# Reading an antibody interface on a nitrogenase-cofactor family domain

## The starting design and how it sits

The target is a bacterial domain from the dinitrogenase iron-molybdenum cofactor biosynthesis family, linked to assembly of the metal cofactor of nitrogenase.

Target sequence: MKIFIAGKGKSLNEMVDDRFARCGYFVTYDTEKRDIVSFEENPYKEGTGGVGVKVANYIINNGFEAAIGPEPGPNSANILKEAGIKVYVFHGHIQDAVESFLKENEK

The binder is an antibody Fv, with a heavy chain (HC) and a light chain (LC), numbered here sequentially along each chain rather than by an antibody scheme.

Starting binder sequence: VH: EVQLQQSGTVLARPGASVKMSCEASGYTFTNYRMHWLKKRPGQGLEWIGTIDPYYDSISYNQRFKGKAKLTAVTSTSTAYMELSSLTNEDSAVYYCTRSRDENDDDATMEYWGQGTTLTVSS VL: DIQMTQTTSSLSASLGDRVTISCRASQDIGNALTWYQQKPDGTVKLLIYYANKLQSGVPSRFSGSGSGTDYSLTISNLEQEDVANYFCQQTYSDDLTFGGGTKLEIK

Backbone model:
């Protein structure tokens, strides 16, 4: 499954960002490959309005099944909830966020 | 307690420039976006621009590019707006506002300054 | 720009009444709609965000509704302290725009 991570930078040693929809980087983790498959700079992070809507739609349209980040803002939180995409709130390094997610979601 | 304290009333002549301030307190200045708005009598509010000190970025309404210049001084938690080449159309009340929270993903404005009145007269 | 229209510029009502204030957008704004109250002394308070979410500390007699292009603010059990100008804002686009306001008076 594909997991979205709201990242501050483009390595596993970087932090999960303090902002969800305005995070620095969109990080894609694949649980089957057990690897980060991409780091993409967030094109919406400096937008004035509609940022939560745009990022939530990005998450939905790219087939992510869950998200990891800080507490999402109200627009992204509501849109992701309606789409059945759970947001796992985490503060710390991206590597640790992935490990925590995998432990919580083991069979 | 969050407060936005704006500078006092300004009287100016056409062609001059004015710089007004918005001093923020009660929160971590660099964590929140700050907006500037214009209100003329009998008209709705107009958005002038936004400072996001988290990314050191400024966005302007196209209609105010060249008219308004936004800056901020993090050490004093103060945002500034300079208006240049003043005309009668610049006579208005100007507000600074702060975004709702750190995870704010739109432009909802939770805290508002008291407003600065600018009067431009010949 | 997305135009926001409040066709009613002023409204008179009695204490205890239920009043509804309308706001229309020139295009679908995906519930990215905020309501503000400006008291006669000039102070502005956030009432409603994301079309229908009540801001903390705002009395429950205030409510928001609508979707797409048509939105409403309802004030139930009108009180003297509700004398104010009420205006909407879209937060969907990067070019923020506001409604012209509706002044509420008690007769």
């Amino acid at each position: 499954m594909k997991i979205f991570i709201a990242g501050k930078g483009k390595s596993l040693n970087e932090m999960v960002d303090d902002r969800f929809a305005r995070c620095g980087y969109f990080v894609t983790y694949d649980t089957e490959k057990r690897d980060i498959v991409s780091f993409e700079e967030n094109p919406y992070k400096e937008g004035t309005g509609g940022v939560g809507v745009k990022v939530a739609n990005y998450i939905i349209n790219n087939g992510f099944e869950a998200a990891i980040g800080p507490e999402p803002g109200p627009n992204s939180a509501n849109i992701l909830k309606e789409a059945g995409i759970k947001v796992y709130v985490f503060h710390g390094h991206i590597q640790d966020a992935v490990e925590s997610f995998l432990k919580e979601n083991e069979k | 307690e969050v407060q936005l304290q704006q500078s006092g009333t300004v009287l100016a002549r056409p062609g001059a420039s004015v710089k007004m301030s918005c001093e923020a307190s009660g929160y971590t200045f660099t964590n929140y976006r700050m907006h500037w708005l214009k209100k003329r009598p009998g008209q709705g509010l107009e958005w002038i621009g936004t400072i996001d000190p988290y990314y050191d970025s400024i966005s302007y309404n196209q209609r105010f590019k060249g008219k308004a210049k936004l800056t901020a001084v993090t050490s004093t938690s103060t945002a500034y707006m300079e208006l240049s080449s003043l005309t009668n159309e610049d006579s208005a009340v100007y507000y600074c506002t702060r975004s709702r929270d750190e995870n704010d993903d739109d432009a909802t404005m939770e805290y508002w300054g008291q407003g600065t009145t600018l009067t431009v007269s010949s | 720009d997305i135009q926001m229209t409040q066709t009613t510029s002023s409204l008179s009502a009695s204490l205890g009444d239920r009043v509804t204030i309308s706001c229309r957008a020139s295009q679908d704004i995906g519930n990215a709609l905020t309501w503000y109250q400006q008291k006669p002394d000039g102070t502005v308070k956030l009432l409603i965000y994301y079309a229908n979410k009540l801001q903390s500390g705002v009395p429950s007699r205030f409510s928001g509704s609508g979707s797409g292009t048509d939105y409403s603010l309802t004030i139930s059990n009108l009180e003297q302290e509700d004398v104010a100008n009420y205006f909407c804002q879209q937060t969907y686009s990067d070019d923020l725009t506001f409604g012209g306001g509706t002044k509420l008076e008690i007769k």

Every structure and binding effect below is a model prediction, and experiments might show something different.

The binder covers a groove-like patch of loops and helix ends. HC CDR-H1 and CDR-H2 sit over the basic loop of the target: HC D52 forms a salt bridge with target R19, HC Y54 hydrogen-bonds to D17, and HC Y55 packs on K45 and E46. CDR-H3 reaches toward G52, G73, N75 and S76, mostly through HC D105. The light chain lies along the glycine-rich stretch G47–G50, where LC D94 also pairs with K54, and LC Y50 rests on N75 and N78.

In what follows, each mutant carries one or more substitutions and is compared with the template, the best design so far.

## Heavy-chain loops around R22

The first mutant changes one CDR-H3 residue. Scoring HC D104→Q suggests poorer predicted binding to the target, so the template stays as it is. In the template, D104 offers only a backbone hydrogen bond to target R22. Q104 keeps that bond, hydrogen-bonds to R19 and packs on both arginines. More contacts do not mean a better score here; a plausible reason is that glutamine gives up a negative charge close to two positive residues.

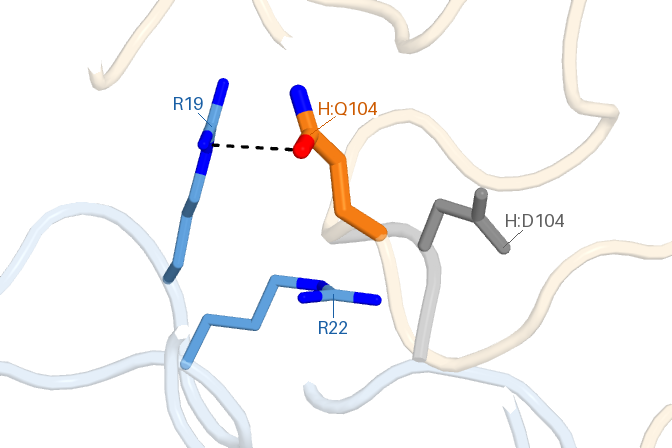
Close-up of HC D104→Q beside target R19 and R22, with the old side chain in gray, the new one in orange and target residues in blue. The close-ups each come from a single predicted structure, whose polar contacts are dashed; the discussion ignores those that don't recur across predictions.

The next mutant spans three loops. Applied to the template, HC R33→Y, HC D104→Y and LC Y92→H together are predicted to disfavor binding strongly, and none is kept. HC R33 packs on target R22 despite their like charges, HC D104 bonds to R22 through its backbone, and LC Y92 pairs with the backbone of G50 and packs on V53. The model does not settle on a reliable placement for the mutant, so its new contacts cannot be read. The damage cannot be assigned to any one of the three.

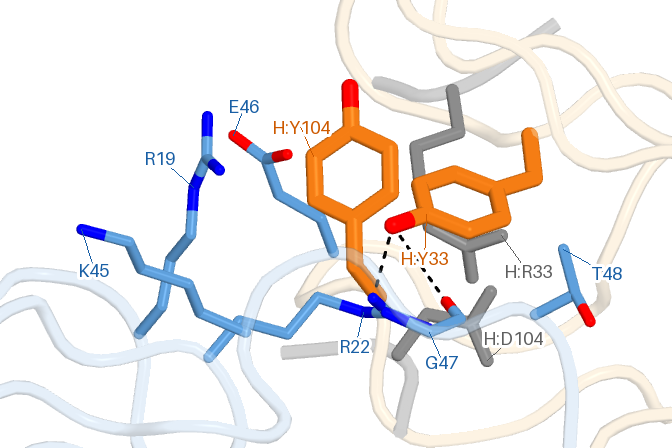
Close-up of HC R33→Y and HC D104→Y, with target R19, R22, K45, E46, G47 and T48.

Let's talk about HC N103→D, a single CDR-H3 substitution. It is predicted to hurt binding to the target, and the template is unchanged. The N103 side chain hydrogen-bonds to the backbone of target E71. D103 turns instead to F20, A21, R22 and G73, gathering several new contacts, while neighboring HC D105 loses its hold on G52. The gains are many, so the contact list alone does not explain the result; the disturbed neighbor may be part of the cost.

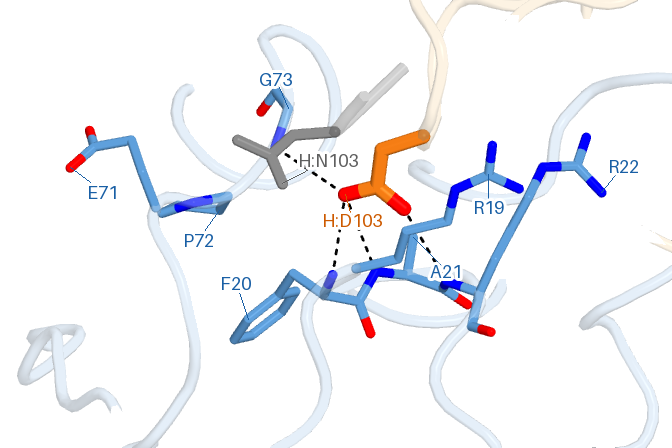
Close-up of HC N103→D, with target R19, F20, A21, R22, E71, P72 and G73.

## CDR-L3 along the glycine-rich stretch

If this binder is edited by LC T91→S and LC D94→E, it is expected to bind the target more strongly, and both substitutions enter the template. S91 keeps the backbone pairing with target G50 that T91 had. E94 keeps the salt bridge with K54 and the hydrogen bond to the backbone of T48, though it gives up the one to G49. Farther away, HC Y55 gains a hydrogen bond to the backbone of G24, and HC S57 now packs on E46. Glutamate's extra length may suit the reach to K54, but the two changes were not tested apart.

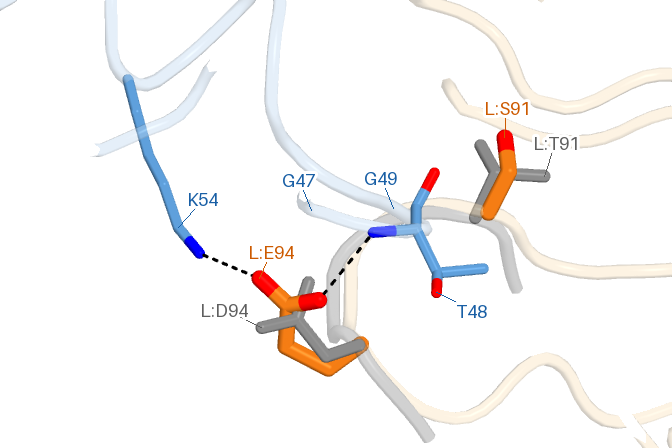
Close-up of LC D94→E and LC T91→S, with target G47, T48, G49 and K54.

Carrying HC R33→K, HC Y54→S and LC S93→R, the binder is, by prediction, severely impaired in binding relative to the template, which stands. In the template, HC R33 packs on target R22 and bonds to the backbone of G47, HC Y54 bonds to D17 and packs on R19, and LC S93 pairs with the backbone of G49. No dependable placement emerges for the mutant. Serine is too small to replace tyrosine's packing on R19, which may contribute, but the blame remains shared.

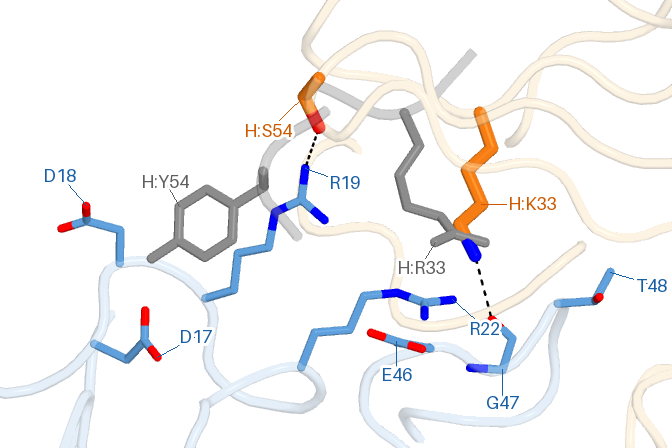
Close-up of HC R33→K and HC Y54→S, with target D17, D18, R19, R22, E46, G47 and T48.

Scoring LC E94→Q suggests poorer predicted binding to the target, and glutamate stays in the template. Q94 still bonds to the backbone of target T48 and packs on G47, but the salt bridge with K54 is gone. On the heavy chain, Y55 loses its bond to G24 and D106 its packing on P74. Glutamine is nearly the same size as glutamate, so the missing negative charge near K54 is the likely reason.

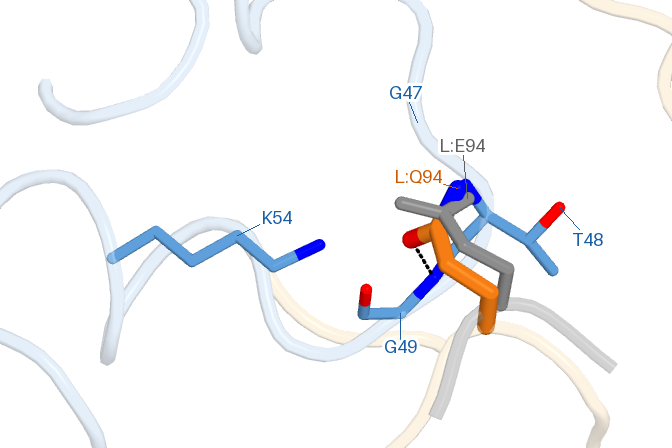
Close-up of LC E94→Q, with target G47, T48, G49 and K54.

## CDR-H2 against K45 and E46

Applied to the template, HC T50→L, HC Y55→V and HC D105→E together are predicted to disfavor binding, and the template remains. Position 50 only grazes target T48 before and after. E105 finds new partners at A21, G50 and V51 while keeping its bond to S76. Y55, by contrast, has hydrogen bonds to the backbone of R22 and G24 and packing on K45 and E46; V55 merely brushes R19. Valine's small, nonpolar side chain cannot supply what tyrosine did, a likely but unisolated cause.

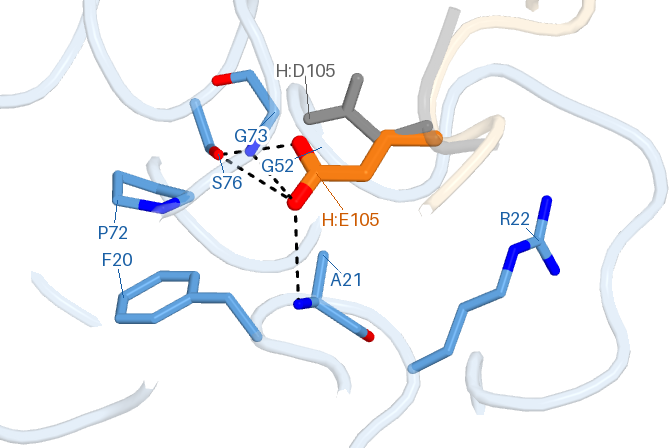
Close-up of HC D105→E, with target F20, A21, R22, G52, P72, G73 and S76.

Let's talk about HC Y55→F, which changes that CDR-H2 position alone. It is predicted to hurt binding to the target, so tyrosine stays. F55 still packs on target R22 and K45, but it loses contact with E46 and both hydrogen bonds to the backbone of R22 and G24. HC Y54 also drops its bond to D17. Phenylalanine keeps the aromatic ring and lacks only the hydroxyl, so the lost polar group is the probable reason.

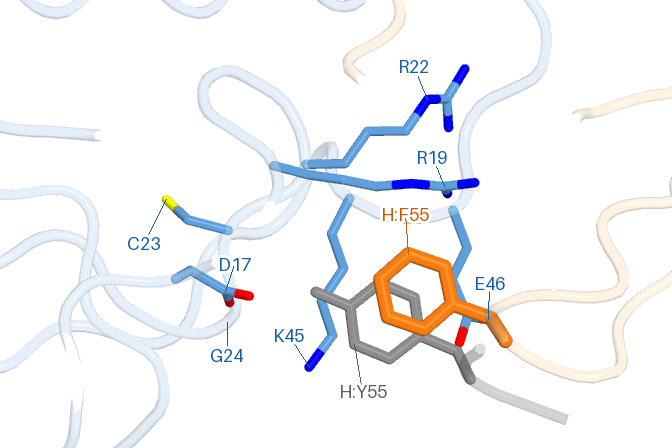
Close-up of HC Y55→F, with target D17, R19, R22, C23, G24, K45 and E46.

## The CDR-H3 tip and the helix end at P74

If this binder is edited by HC D106→A, it is expected to bind the target more strongly, and alanine joins the template. D106 packs on target P74; A106 packs on both P74 and N75. Next to it, HC D105 now packs on N75 and reaches its backbone with the side chain, while LC Y50 adds packing on I79. The modelled salt bridge between LC E94 and K54 disappears, yet the prediction still improves. A small nonpolar residue plausibly suits proline better than a charged one.

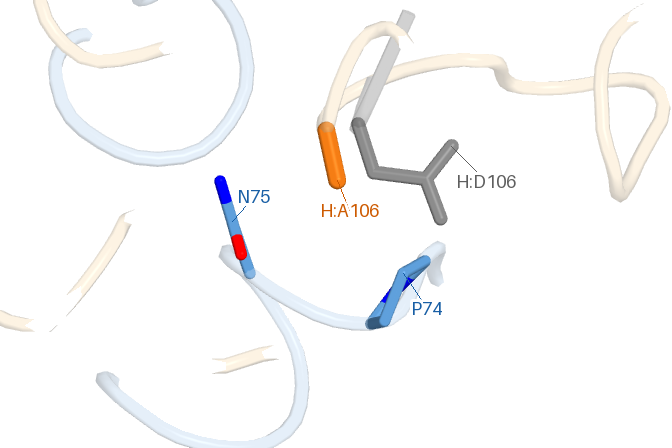
Close-up of HC D106→A, with target P74 and N75.

Carrying HC Y54→Q, LC Y50→D and LC E94→P, the binder is, by prediction, severely impaired in binding relative to the template, which is kept. Q54 trades the contact with target D17 for a hydrogen bond to R19. D50 hardly meets N75, whereas Y50 packs on N75, N78, I79 and E82 and bonds to E82. P94 only skims T48, losing the bonds that E94 makes to T48 and G49. Each site gives something up; at LC 50, an acidic residue near E82 is also a likely mismatch.

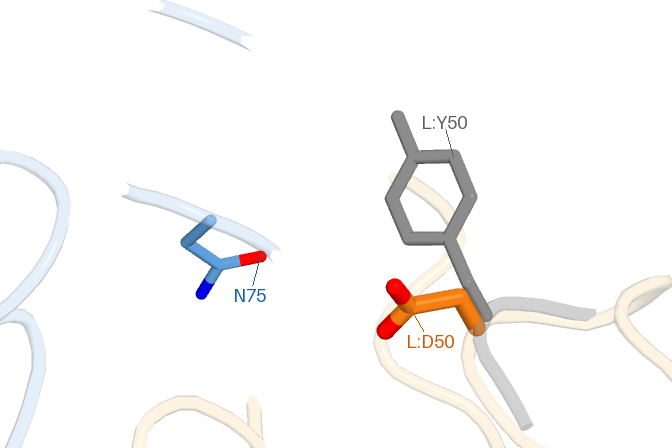
Close-up of LC Y50→D near target N75, with the old binder laid onto the new pose.

Scoring HC D105→R, LC A32→Y and LC E94→L suggests much poorer predicted binding to the target, and none is adopted. HC D105 is a hub: it packs on target A21, G52, G73 and N75 and hydrogen-bonds around N75 and S76. LC E94 holds T48 and G49, while LC A32 just grazes V53 and N75. The mutant's placement is too uncertain to interpret. Arginine is much larger than aspartate and opposite in charge, so it may not fit the hub's place, though the three effects are not separated.

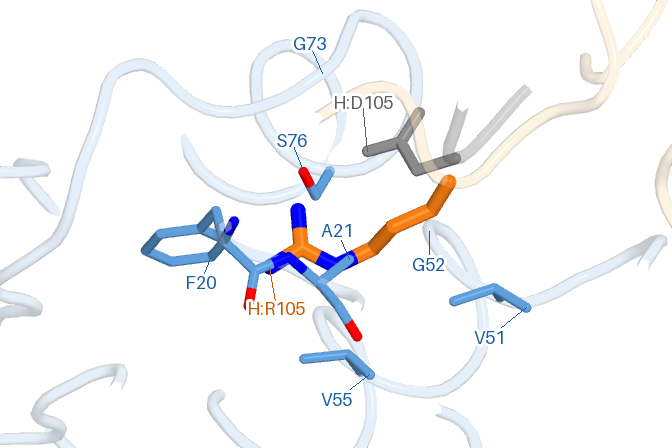
Close-up of HC D105→R, laid onto the earlier design's pose, with target F20, A21, V51, G52, V55, G73 and S76.

## The light-chain face over V53 and N75

Applied to the template, LC A32→S and LC L96→I together are predicted to be binding-neutral, and the template is left alone. S32 gains a hydrogen bond to target N75, a polar partner for a polar side chain. I96 touches T48 and G49 only lightly, where L96 packs on T48, and LC Y50 loses its contacts with I79 and E82. Small gains and losses may simply offset one another.

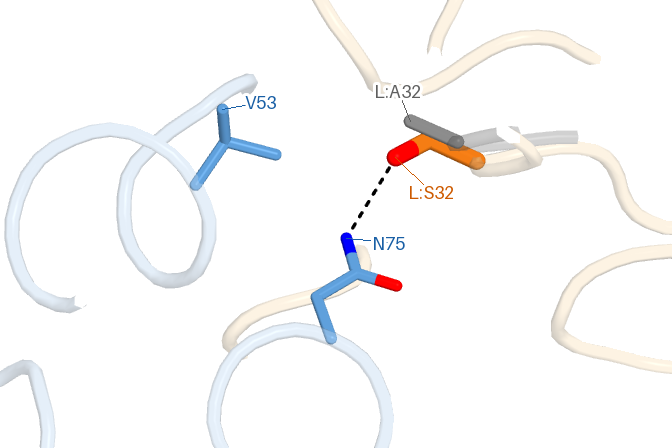
Close-up of LC A32→S, with target V53 and N75.

Let's talk about LC Y92→L. It isn't predicted to change binding to the target noticeably, and tyrosine remains in the template. Both residues pack on target V53. L92 also pairs with the backbone of G50, while LC E94 loses its backbone pairing with G49. Because V53 is nonpolar, either side chain can plausibly cover it.

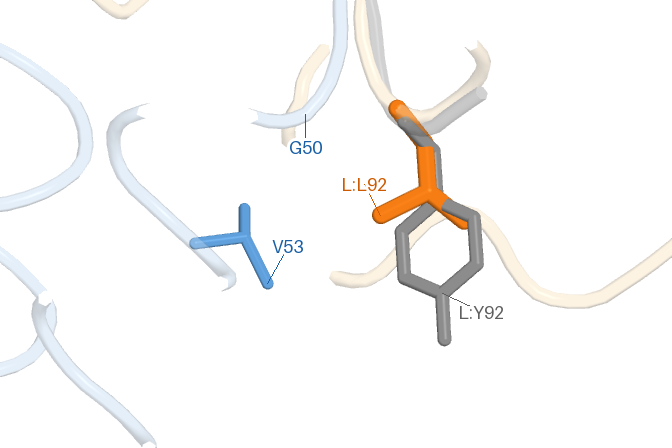
Close-up of LC Y92→L, with target G50 and V53.

## Heavy-chain contacts from R19 to G73

If this binder is edited by HC N31→Y and HC N103→L, it is expected to bind the target much less strongly, so both asparagines stay. N31 makes a backbone hydrogen bond to target R19. N103 bonds to the backbone of F20 and E71 with its side chain, to R22 with its own backbone, and packs on G73. The mutant has no trustworthy placement. Leucine's side chain cannot hydrogen-bond, a plausible part of the loss, but N31→Y may matter too.

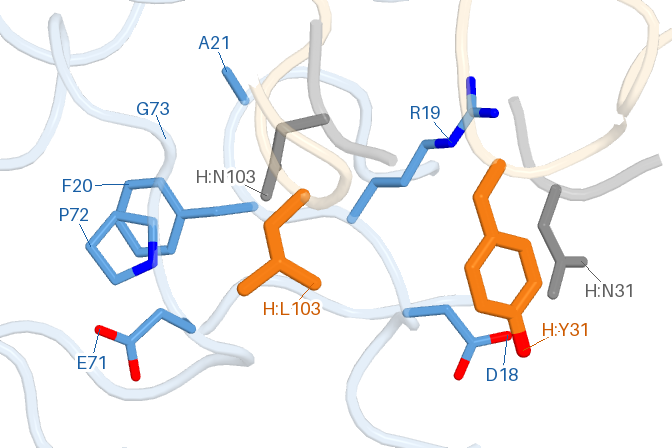
Close-up of HC N103→L and HC N31→Y, with target D18, R19, F20, A21, E71, P72 and G73.

Carrying HC Y54→F, HC A106→S and LC Y50→W, the binder is, by prediction, impaired in binding relative to the template, which holds. F54 still packs on target R19 but loses the hydrogen bond to D17. S106 grazes P74 and N75, where A106 packs on them. W50 covers N75, N78 and I79 but no longer reaches E82. Lost polar contacts at the two aromatic positions are a reasonable explanation, with no way to rank the three changes.

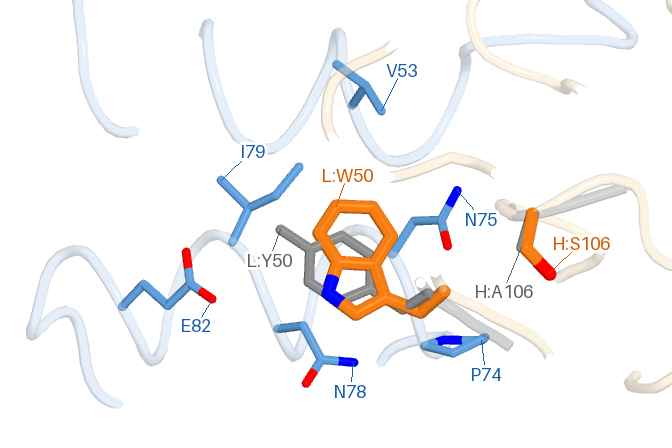
Close-up of LC Y50→W and HC A106→S, with target V53, P74, N75, N78, I79 and E82.

Scoring HC S57→K and HC D101→L suggests much poorer predicted binding to the target, and the template does not change. K57 packs on target E46 and forms a salt bridge with it, which looks favorable on paper. D101 only grazes G73 and P74, and L101 has no lasting contact. Elsewhere, the heavy chain loses Y54's bond to D17, Y55's to G24 and E102's backbone bond to R19. These losses may contribute, but the contacts do not account for so large a drop.

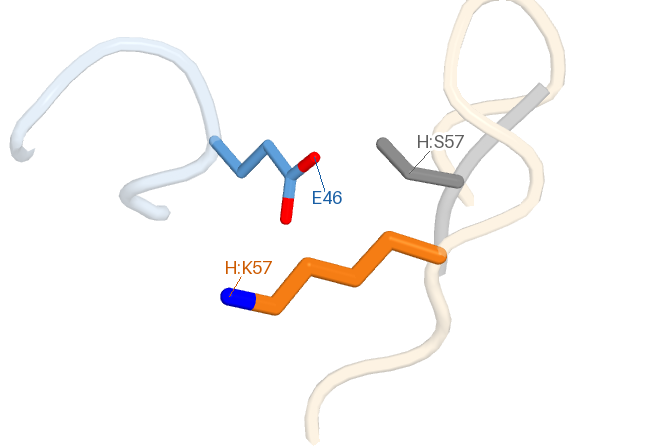
Close-up of HC S57→K, with target E46.

Applied to the template, HC E102→K, LC G30→V and LC A32→S together are predicted to favor binding, and all three are carried forward. K102 keeps the backbone hydrogen bond to target R19 that E102 made. Position 30 has no steady contact in either form, and S32 bonds to N75. LC Y92 now pairs with G50 and LC E94 regains its salt bridge with K54, while LC Y50 lets go of I79 and E82. The contacts do not show which substitution matters most.

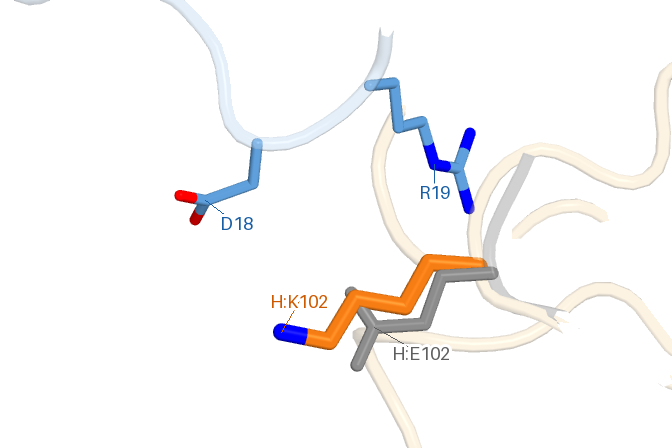
Close-up of HC E102→K, with target D18 and R19.

Let's talk about HC Y54→R, HC K102→E and HC N103→D. Together they are predicted to hurt binding to the target badly, and the template is retained. The whole pose shifts. R54 has no steady contact, E102 makes its backbone bond to target R22 instead of R19, and D103 again turns to F20, A21 and G73. HC D52 loses its salt bridge with R19, and HC W47 its packing on T48. Placing arginine near R19 brings like charges together, one likely contributor among three changes.

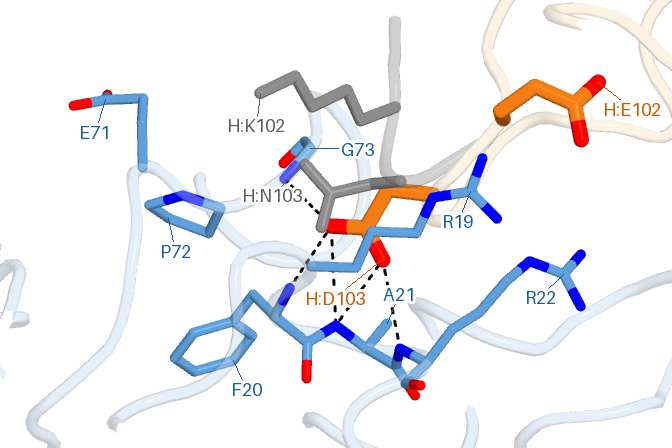
Close-up of HC N103→D and HC K102→E, with target R19, F20, A21, R22, E71, P72 and G73.

## The best design and what this target wants

The best design carries HC E102→K and D106→A with LC G30→V, A32→S, T91→S and D94→E. It is predicted to bind far better than the starting design.

Final binder sequence: VH: EVQLQQSGTVLARPGASVKMSCEASGYTFTNYRMHWLKKRPGQGLEWIGTIDPYYDSISYNQRFKGKAKLTAVTSTSTAYMELSSLTNEDSAVYYCTRSRDKNDDAATMEYWGQGTTLTVSS VL: DIQMTQTTSSLSASLGDRVTISCRASQDIVNSLTWYQQKPDGTVKLLIYYANKLQSGVPSRFSGSGSGTDYSLTISNLEQEDVANYFCQQSYSEDLTFGGGTKLEIK

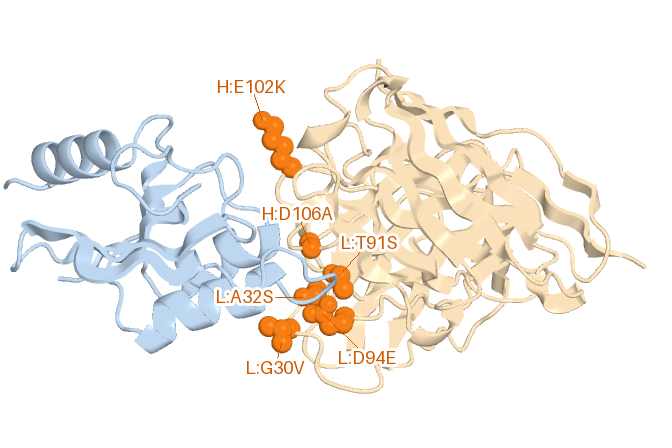
The whole final complex, with the target in pale blue, the binder in pale orange and the side chains that differ from the start as orange spheres.

The predictions favor a binder that meets this target with well-placed polar groups as well as packing. The clearest lessons come from single substitutions. HC 55 wants a tyrosine: its ring covers K45 and E46, and its hydroxyl appears to matter. HC 103 favors asparagine over aspartate, even though aspartate collects more contacts. HC 104 favors aspartate over glutamine near R19 and R22. HC 106 favors small, nonpolar alanine over aspartate against P74. LC 94 favors glutamate over glutamine near K54, although the modelled salt bridge comes and goes.

Other positions are less certain because their changes came in groups. HC 54 is best left as tyrosine, since every mutant that replaced it scored worse, and HC 105 as aspartate for the same reason. LC 50 likewise appears to want tyrosine over N75 and N78. LC 92 tolerates leucine, and LC 32 accepts serine.

What to avoid, on these predictions, is removing negative charge near the target's basic residues, trimming hydroxyls from the tyrosines that use them, and judging a substitution by its number of contacts. A new salt bridge or a longer contact list can accompany a poorer prediction, so the surrounding interface deserves as much attention as the edited residue.